Mutating a nanobody against a DUF1508 domain-containing protein

The target, a DUF1508 domain-containing protein from Alphaproteobacteria (possibly one domain of it): MDKLYYERRDYSVVVKNRAPPPKAWRWEIYRAGNANPIKQSPIYFDTTAAARRAGKDALKMLLNKLFA

The starting nanobody (VHH): QVQLVESGGGLVQAGASLRLSCAASGSIDYDFTSAFGWYRQAPGKQRELVAAIATFYGYTNYADSVKGRFTISRDRAKNMVYLQMNSLKPEDTAVYYCNFISYIGDTKYDSWGQGTQVTVSS

A model of the two together, with the target as the first chain:
Amino acid sequence: MDKLYYERRDYSVVVKNRAPPPKAWRWEIYRAGNANPIKQSPIYFDTTAAARRAGKDALKMLLNKLFA
Amino acid sequence: QVQLVESGGGLVQAGASLRLSCAASGSIDYDFTSAFGWYRQAPGKQRELVAAIATFYGYTNYADSVKGRFTISRDRAKNMVYLQMNSLKPEDTAVYYCNFISYIGDTKYDSWGQGTQVTVSS
């Protein structure tokens, strides 16, 4: 029996500036209480909006894998 | 332990098309922390990103200089990555490299192919 118990709200997407322009932005996924991201984008984006959209899709996949 | 082999380079005239292929082998992680990319390096210049495709949902990005002319794609079943290059210009002349990037935690792991030459004459 898995003794770890997670809720969907324990995970969040944050968009970070991790590279110089023009492809400066990536999404990161954090679990509550962790200082470091548990997942991160392998590609960078031109805008925070594009990064956030990709990150929301990635979070949906992660949550489906964890809770479906 | 991902190995990458590029092919499809050659000498063409301006305005022509080429399709580069990258055969990937070994253990390939298809989760959302991995991506394939094409980079290029011309003599005397730094290696630059041309196109990348995330293995999850197929999100892509392109260098501004190739948007609308180049298309990255992949065939997951064959472990192939492609770069369709249309409307080639002399400034596209470079060695093109296939790249695979994956993250485990904060640690980045990447693999590079040996490169394939593309030469575009006027």

The site includes a target helix carrying A54, D57, A58, M61 and L62, a stretch of strand and loop from N36 to D46, and the nearby K23 and W27. The binder's CDR1 and CDR2 lay aromatic side chains against the helix, while CDR3 meets target Q40 and P42. Numbering is sequential along each chain and follows no antibody scheme. All the complexes here are modeled, so every contact and outcome is a prediction rather than a measurement.

Each round mutates the parent sequence, meaning the best design so far. Mutations are always in the binder.

Round 1 makes two CDR3 mutations, Y103F and D106E. Y103 rests on target Q40 and P42, and D106 only grazes target N36, P37 and Q40. The predicted effect is neutral, so the parent sequence stays. F103 keeps the same partners, suggesting that the hydroxyl is dispensable, and the longer E106 hydrogen bonds to target N36 with no net benefit to the pair.

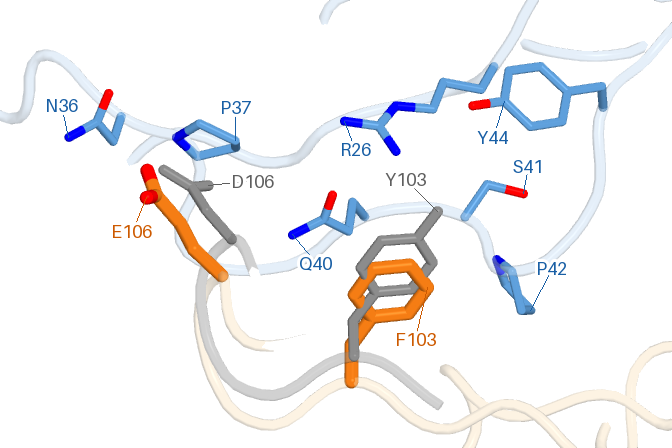
Y103F and D106E near target N36, P37, Q40 and P42, with old side chains in gray, new ones in orange and target residues in blue. The close-ups each come from a single predicted structure, whose polar contacts are dashed; only those that persist from model to model count as bonds in the text.

Round 2 combines Y57D and Y59G in CDR2. Binder Y57 lies against target D57, while Y59 hydrogen bonds to that aspartate and covers target A54. Here the predicted effect is strongly negative, and the variant finds no reliable binding position. Removing both rings and placing a carboxylate near the target's own could each contribute.

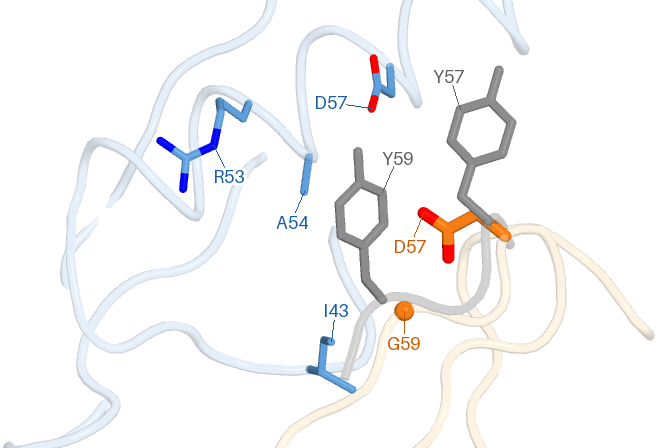
Y57D and Y59G beside target I43, R53, A54 and D57.

Round 3 tries I101S, at a CDR3 residue that just brushes target P42. The predicted effect is negative. With no dependable model of the complex, the reason is uncertain, but a small polar serine may give up useful hydrophobic cover near the proline.

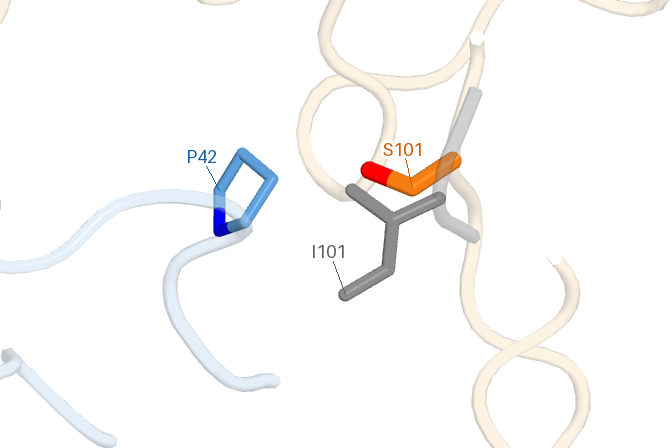
I101S next to target P42.

Round 4 pairs F56A with I101G. F56 in CDR2 sits on target A58 and M61, and I101 lightly touches target P42. This has a negative predicted effect, and the binder's placement becomes uncertain. Both mutations strip away nonpolar surface, but since changing I101 alone can hurt, the cost of losing F56 is unknown.

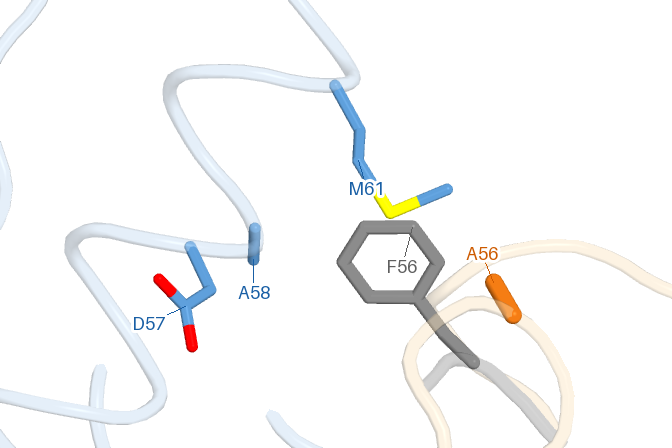
F56A beside target D57, A58 and M61.

Round 5 introduces A52M in CDR2, where the alanine scarcely reaches target I43. The prediction is essentially unchanged, and the mutation is not kept. Methionine does settle against I43, so there seems to be room, though the added contact brings no evident gain.

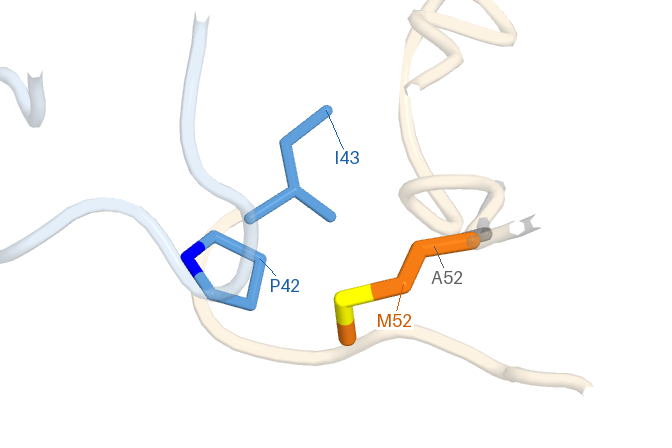
A52M with target P42 and I43.

Round 6 is Y57F, which removes the hydroxyl from the CDR2 ring lying on target D57. The predicted effect is positive, and F57 enters the parent sequence. The ring now touches target A58 and M61 as well as D57. Elsewhere, binder A52 closes onto target I43 and binder I101 onto target P42. A plausible reading is that a wholly nonpolar ring sits more easily on this hydrophobic part of the helix, having no hydroxyl that needs water or a partner.

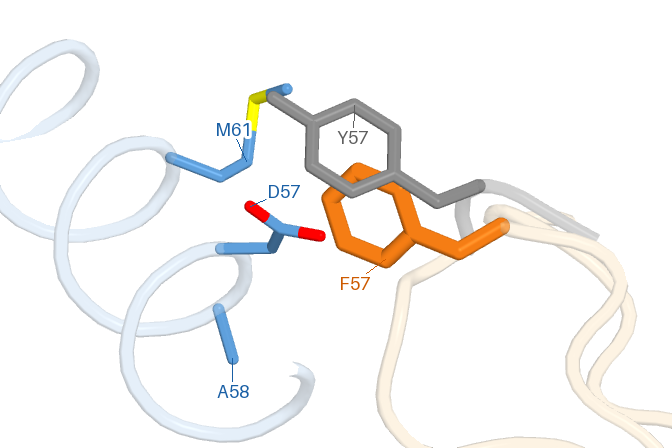
Y57F against target D57, A58 and M61.

Round 7 makes F32M in CDR1. F32 occupies a largely hydrophobic patch formed by target W27, K39, A58, M61 and L62. The mutation has a positive predicted effect and is carried forward. M32 touches the same residues except K39 in this model, so the contacts alone do not explain the gain. Perhaps a flexible chain follows the shape of the patch better than a rigid ring.

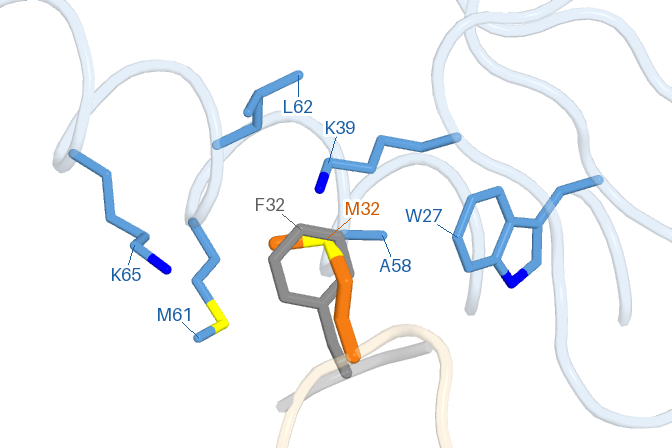
F32M among target W27, K39, A58, M61 and L62.

Round 8 combines A35F in CDR1 with the reversion F57Y. A35 sits against target P42, and F57 against target D57 and M61. The predicted effect is strongly negative, with no trustworthy placement of the binder. Tyrosine at 57 is compatible with the starting complex, so suspicion falls mainly on A35F, whose ring may not fit where a methyl group meets the proline. It is not tested alone, however.

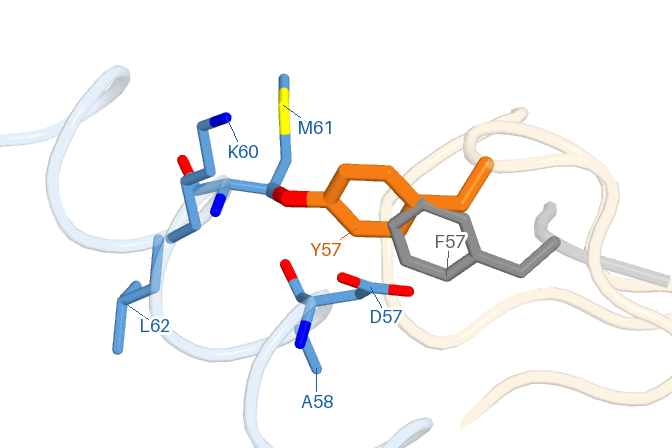
F57Y near target D57, A58 and M61.

Round 9 tests N61D in CDR2. N61 touches target K23 and hydrogen bonds to the backbone of target Y44. The predicted effect comes out negative. D61 gains a salt bridge to target K23 and contact with target I43, but loses the backbone bond. The asparagine side chain can donate a hydrogen bond whereas aspartate's cannot, and the new charge pair apparently fails to compensate.

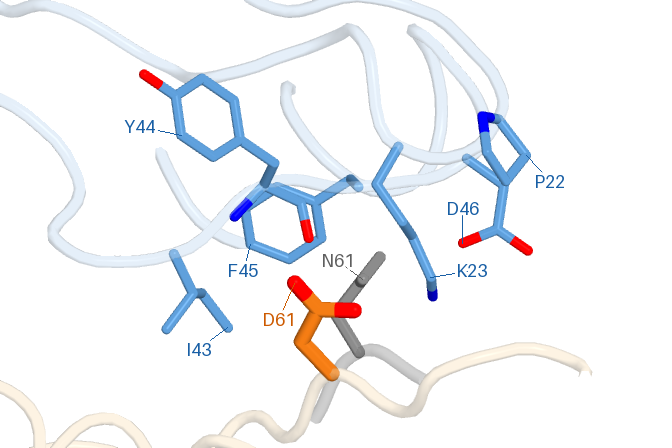
N61D with target K23, I43, Y44 and D46.

Round 10 tries T60I, at a CDR2 position on the fringe of target I43. Its predicted effect is negligible. I60 remains just as peripheral, which probably explains why. Elsewhere, binder D106 picks up target P37 and Q40, while binder N61 loses its contact with target K23.

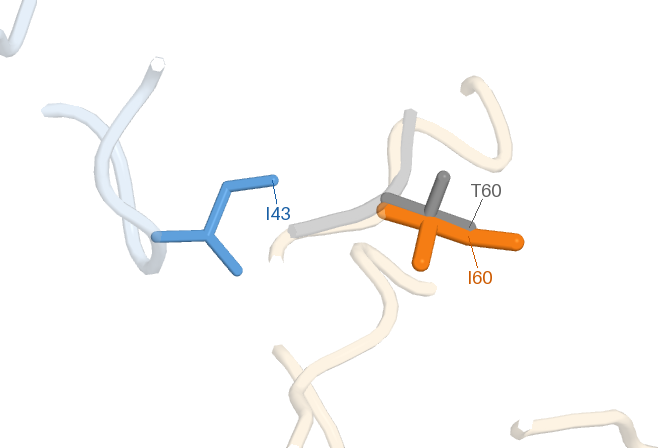
T60I beside target I43.

Round 11 joins T60L and I101Y, whose original side chains make only glancing contact with target I43 and P42, respectively. Together they have a negative predicted effect. L60 stays peripheral, while Y101 lies on target P42 and hydrogen bonds to its backbone. Binder Y59 gains target I43, but the salt bridge from binder K67 to target D46 disappears. The bulky tyrosine may shift the binder at the expense of that distant contact, though the leucine cannot be ruled out.

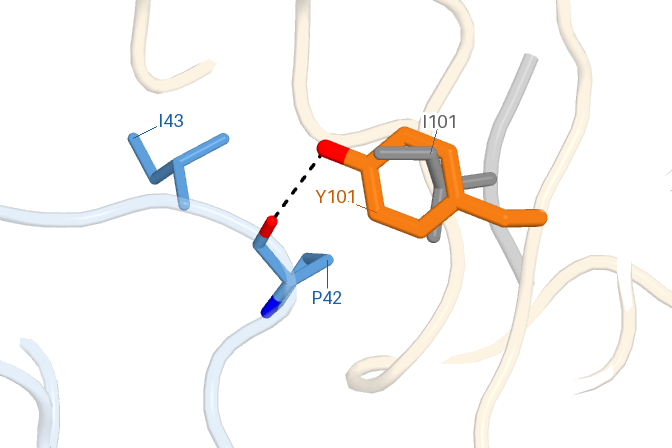
I101Y with target P42 and I43.

Round 12 makes S102I and D106T in CDR3. S102 has no lasting contact with the target, and D106 skims target N36, P37 and Q40. The predicted effect is positive, so both join M32 and F57 in the parent sequence. T106 nestles against target N36 and P37, while I102 still has no regular partner. The gain could come from that packing, from removing the charge at 106, or from isoleucine shaping the loop, and this round cannot separate them.

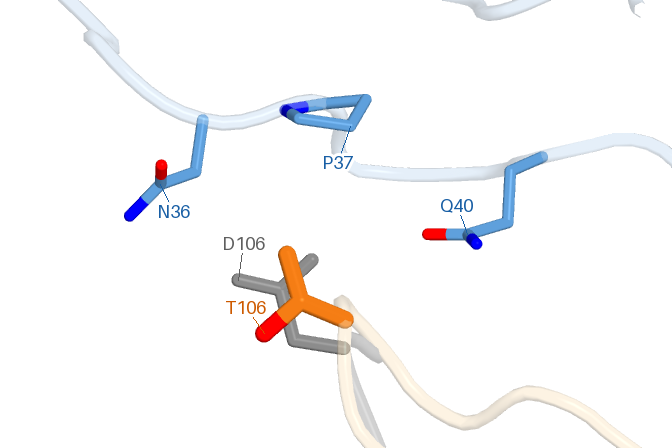
D106T near target N36, P37 and Q40.

Round 13 is I101L, where the isoleucine now rests on target P42. The predicted effect is neutral. Leucine makes the same contact. Set beside the serine, glycine and tyrosine variants, this suggests that a medium aliphatic side chain suits the position, however it branches.

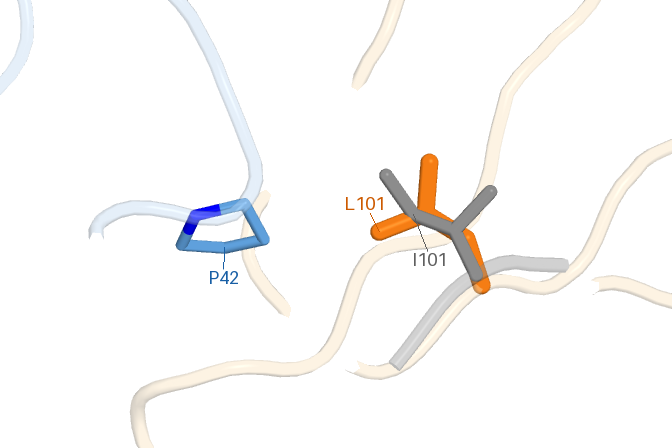
I101L against target P42.

Round 14 trims a CDR3 residue with I104V. I104 makes no consistent target contact, and the prediction hardly moves. Valine makes none either, so the lost carbon probably has no role at the interface.

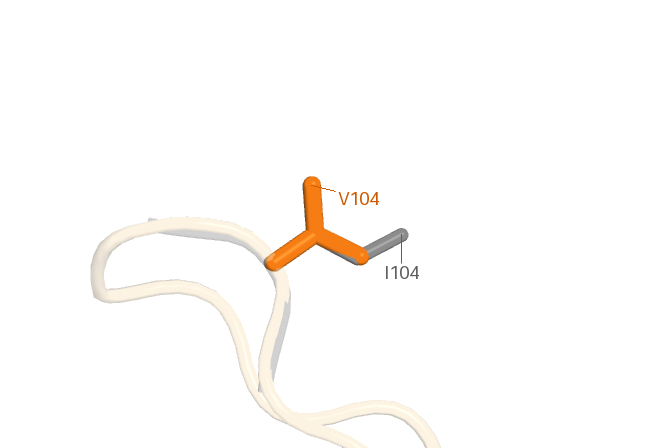
I104V, with no target residue close enough to draw.

Round 15 tests D29S, at a CDR1 position that does not regularly meet the target. No appreciable effect is predicted. S29 also stays off the interface, and although binder Y103 gains contact with target S41, the charge at 29 seems unimportant.

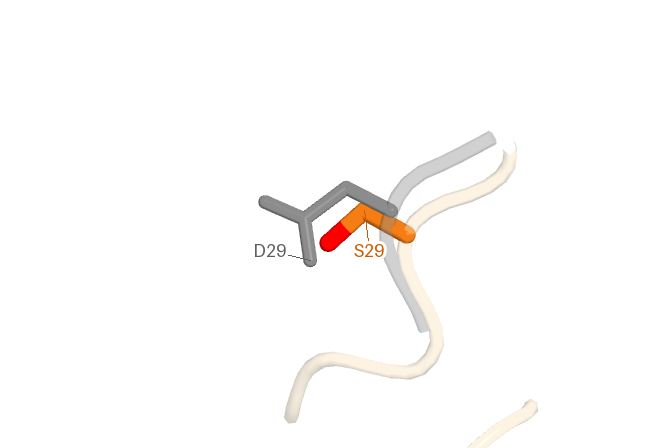
D29S, with no target residue near enough to be shown.

Round 16 makes Y59R alone. In the parent sequence, Y59 lies on target F45 and A54 and hydrogen bonds to target D57. A strongly negative effect is predicted, and no credible complex emerges. Arginine might look like a good partner for the aspartate, but it probably cannot replace a ring that covers nonpolar surface while holding a hydroxyl in place.

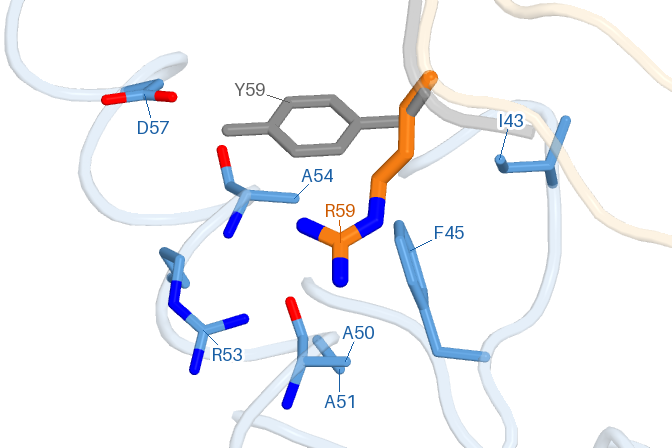
Y59R laid onto the earlier design's pose, near target F45, R53, A54 and D57.

Round 17 puts I101L and I104V together. I101 contacts target P42, while I104 has no stable partner on the target. As with each alone, the predicted effect is neutral. L101 keeps the proline contact and V104 stays uninvolved, with no sign that these conservative changes reinforce each other.

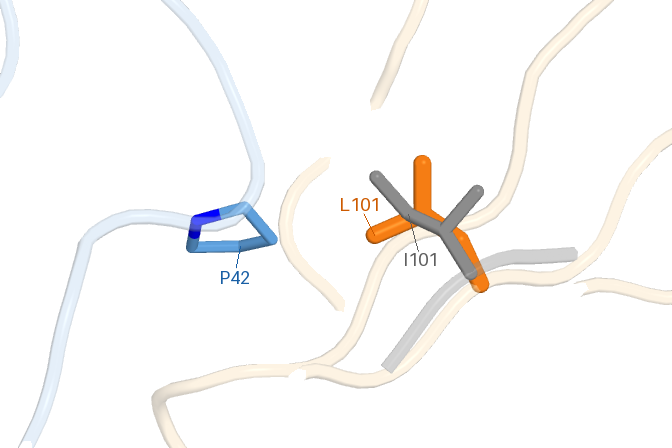
I101L beside target P42.

Round 18 tries T106Q, replacing the threonine that sits on target N36 and P37. The prediction stays about level. Q106 keeps only the N36 contact, so touching P37 appears inessential. That makes charge removal or S102I a more plausible source of the round 12 gain than threonine's particular shape.

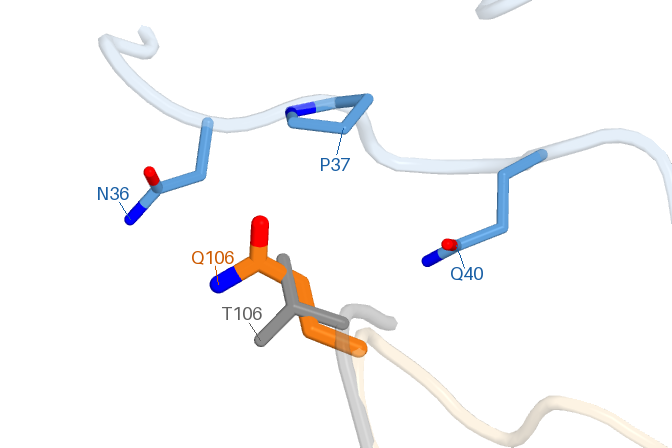
T106Q with target N36, P37 and Q40.

Round 19 combines S34H in CDR1 with Y59N. S34 is only marginally in contact with target P42, while Y59 engages target F45, A54 and D57. The predicted effect is strongly negative, leaving the binder without a well-defined position. Asparagine is probably too short to do the tyrosine's job, in keeping with the other replacements at 59, though histidine could also crowd the proline.

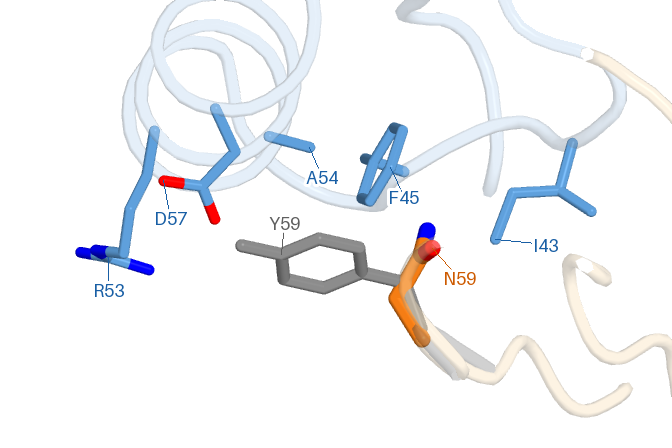
Y59N laid onto the earlier design's pose, near target I43, F45, A54 and D57.

The best design overall is the parent sequence from round 12, carrying F32M, Y57F, S102I and D106T. Relative to the start, their combined predicted effect is strongly positive, with moderate confidence in the modeled interface.

Its sequence is: QVQLVESGGGLVQAGASLRLSCAASGSIDYDMTSAFGWYRQAPGKQRELVAAIATFFGYTNYADSVKGRFTISRDRAKNMVYLQMNSLKPEDTAVYYCNFIIYIGTTKYDSWGQGTQVTVSS

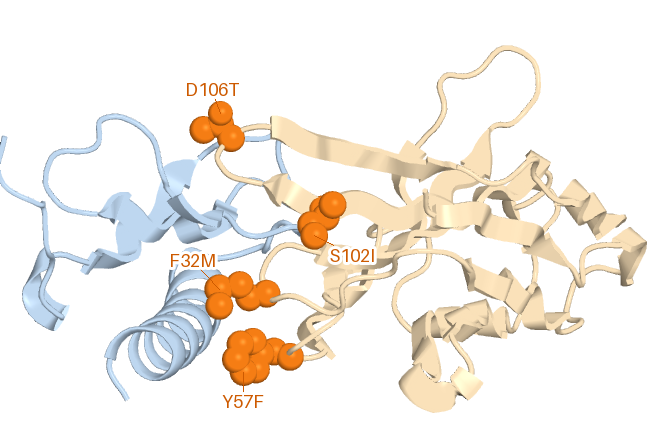
The final complex, with the target in pale blue, the binder in pale orange and side chains that differ from the start as orange spheres.

Against the target helix, the predictions favor nonpolar side chains: methionine at binder position 32 for the patch around target W27, M61 and L62, and phenylalanine at 57 beside the retained F56. Binder position 59 favors tyrosine, which combines packing with a hydrogen bond to target D57, and every variant lacking it fares far worse.

Along the target's strand and loops, the predictions favor isoleucine or leucine at binder position 101 and probably a small residue at 35, both facing target P42. They also favor asparagine at 61 for its bond to the target Y44 backbone. Either tyrosine or phenylalanine appears to serve at 103, and uncharged threonine or glutamine at 106. In the final model, framework D64 and K67 add salt bridges to target K23 and D46, respectively.

The changes to avoid, on these predictions, are replacing binder Y59, putting aspartate at 61, shrinking 101, and probably placing large rings at 35 or 101. A new salt bridge or hydrogen bond is not enough to improve a design, particularly when an existing one is lost in exchange.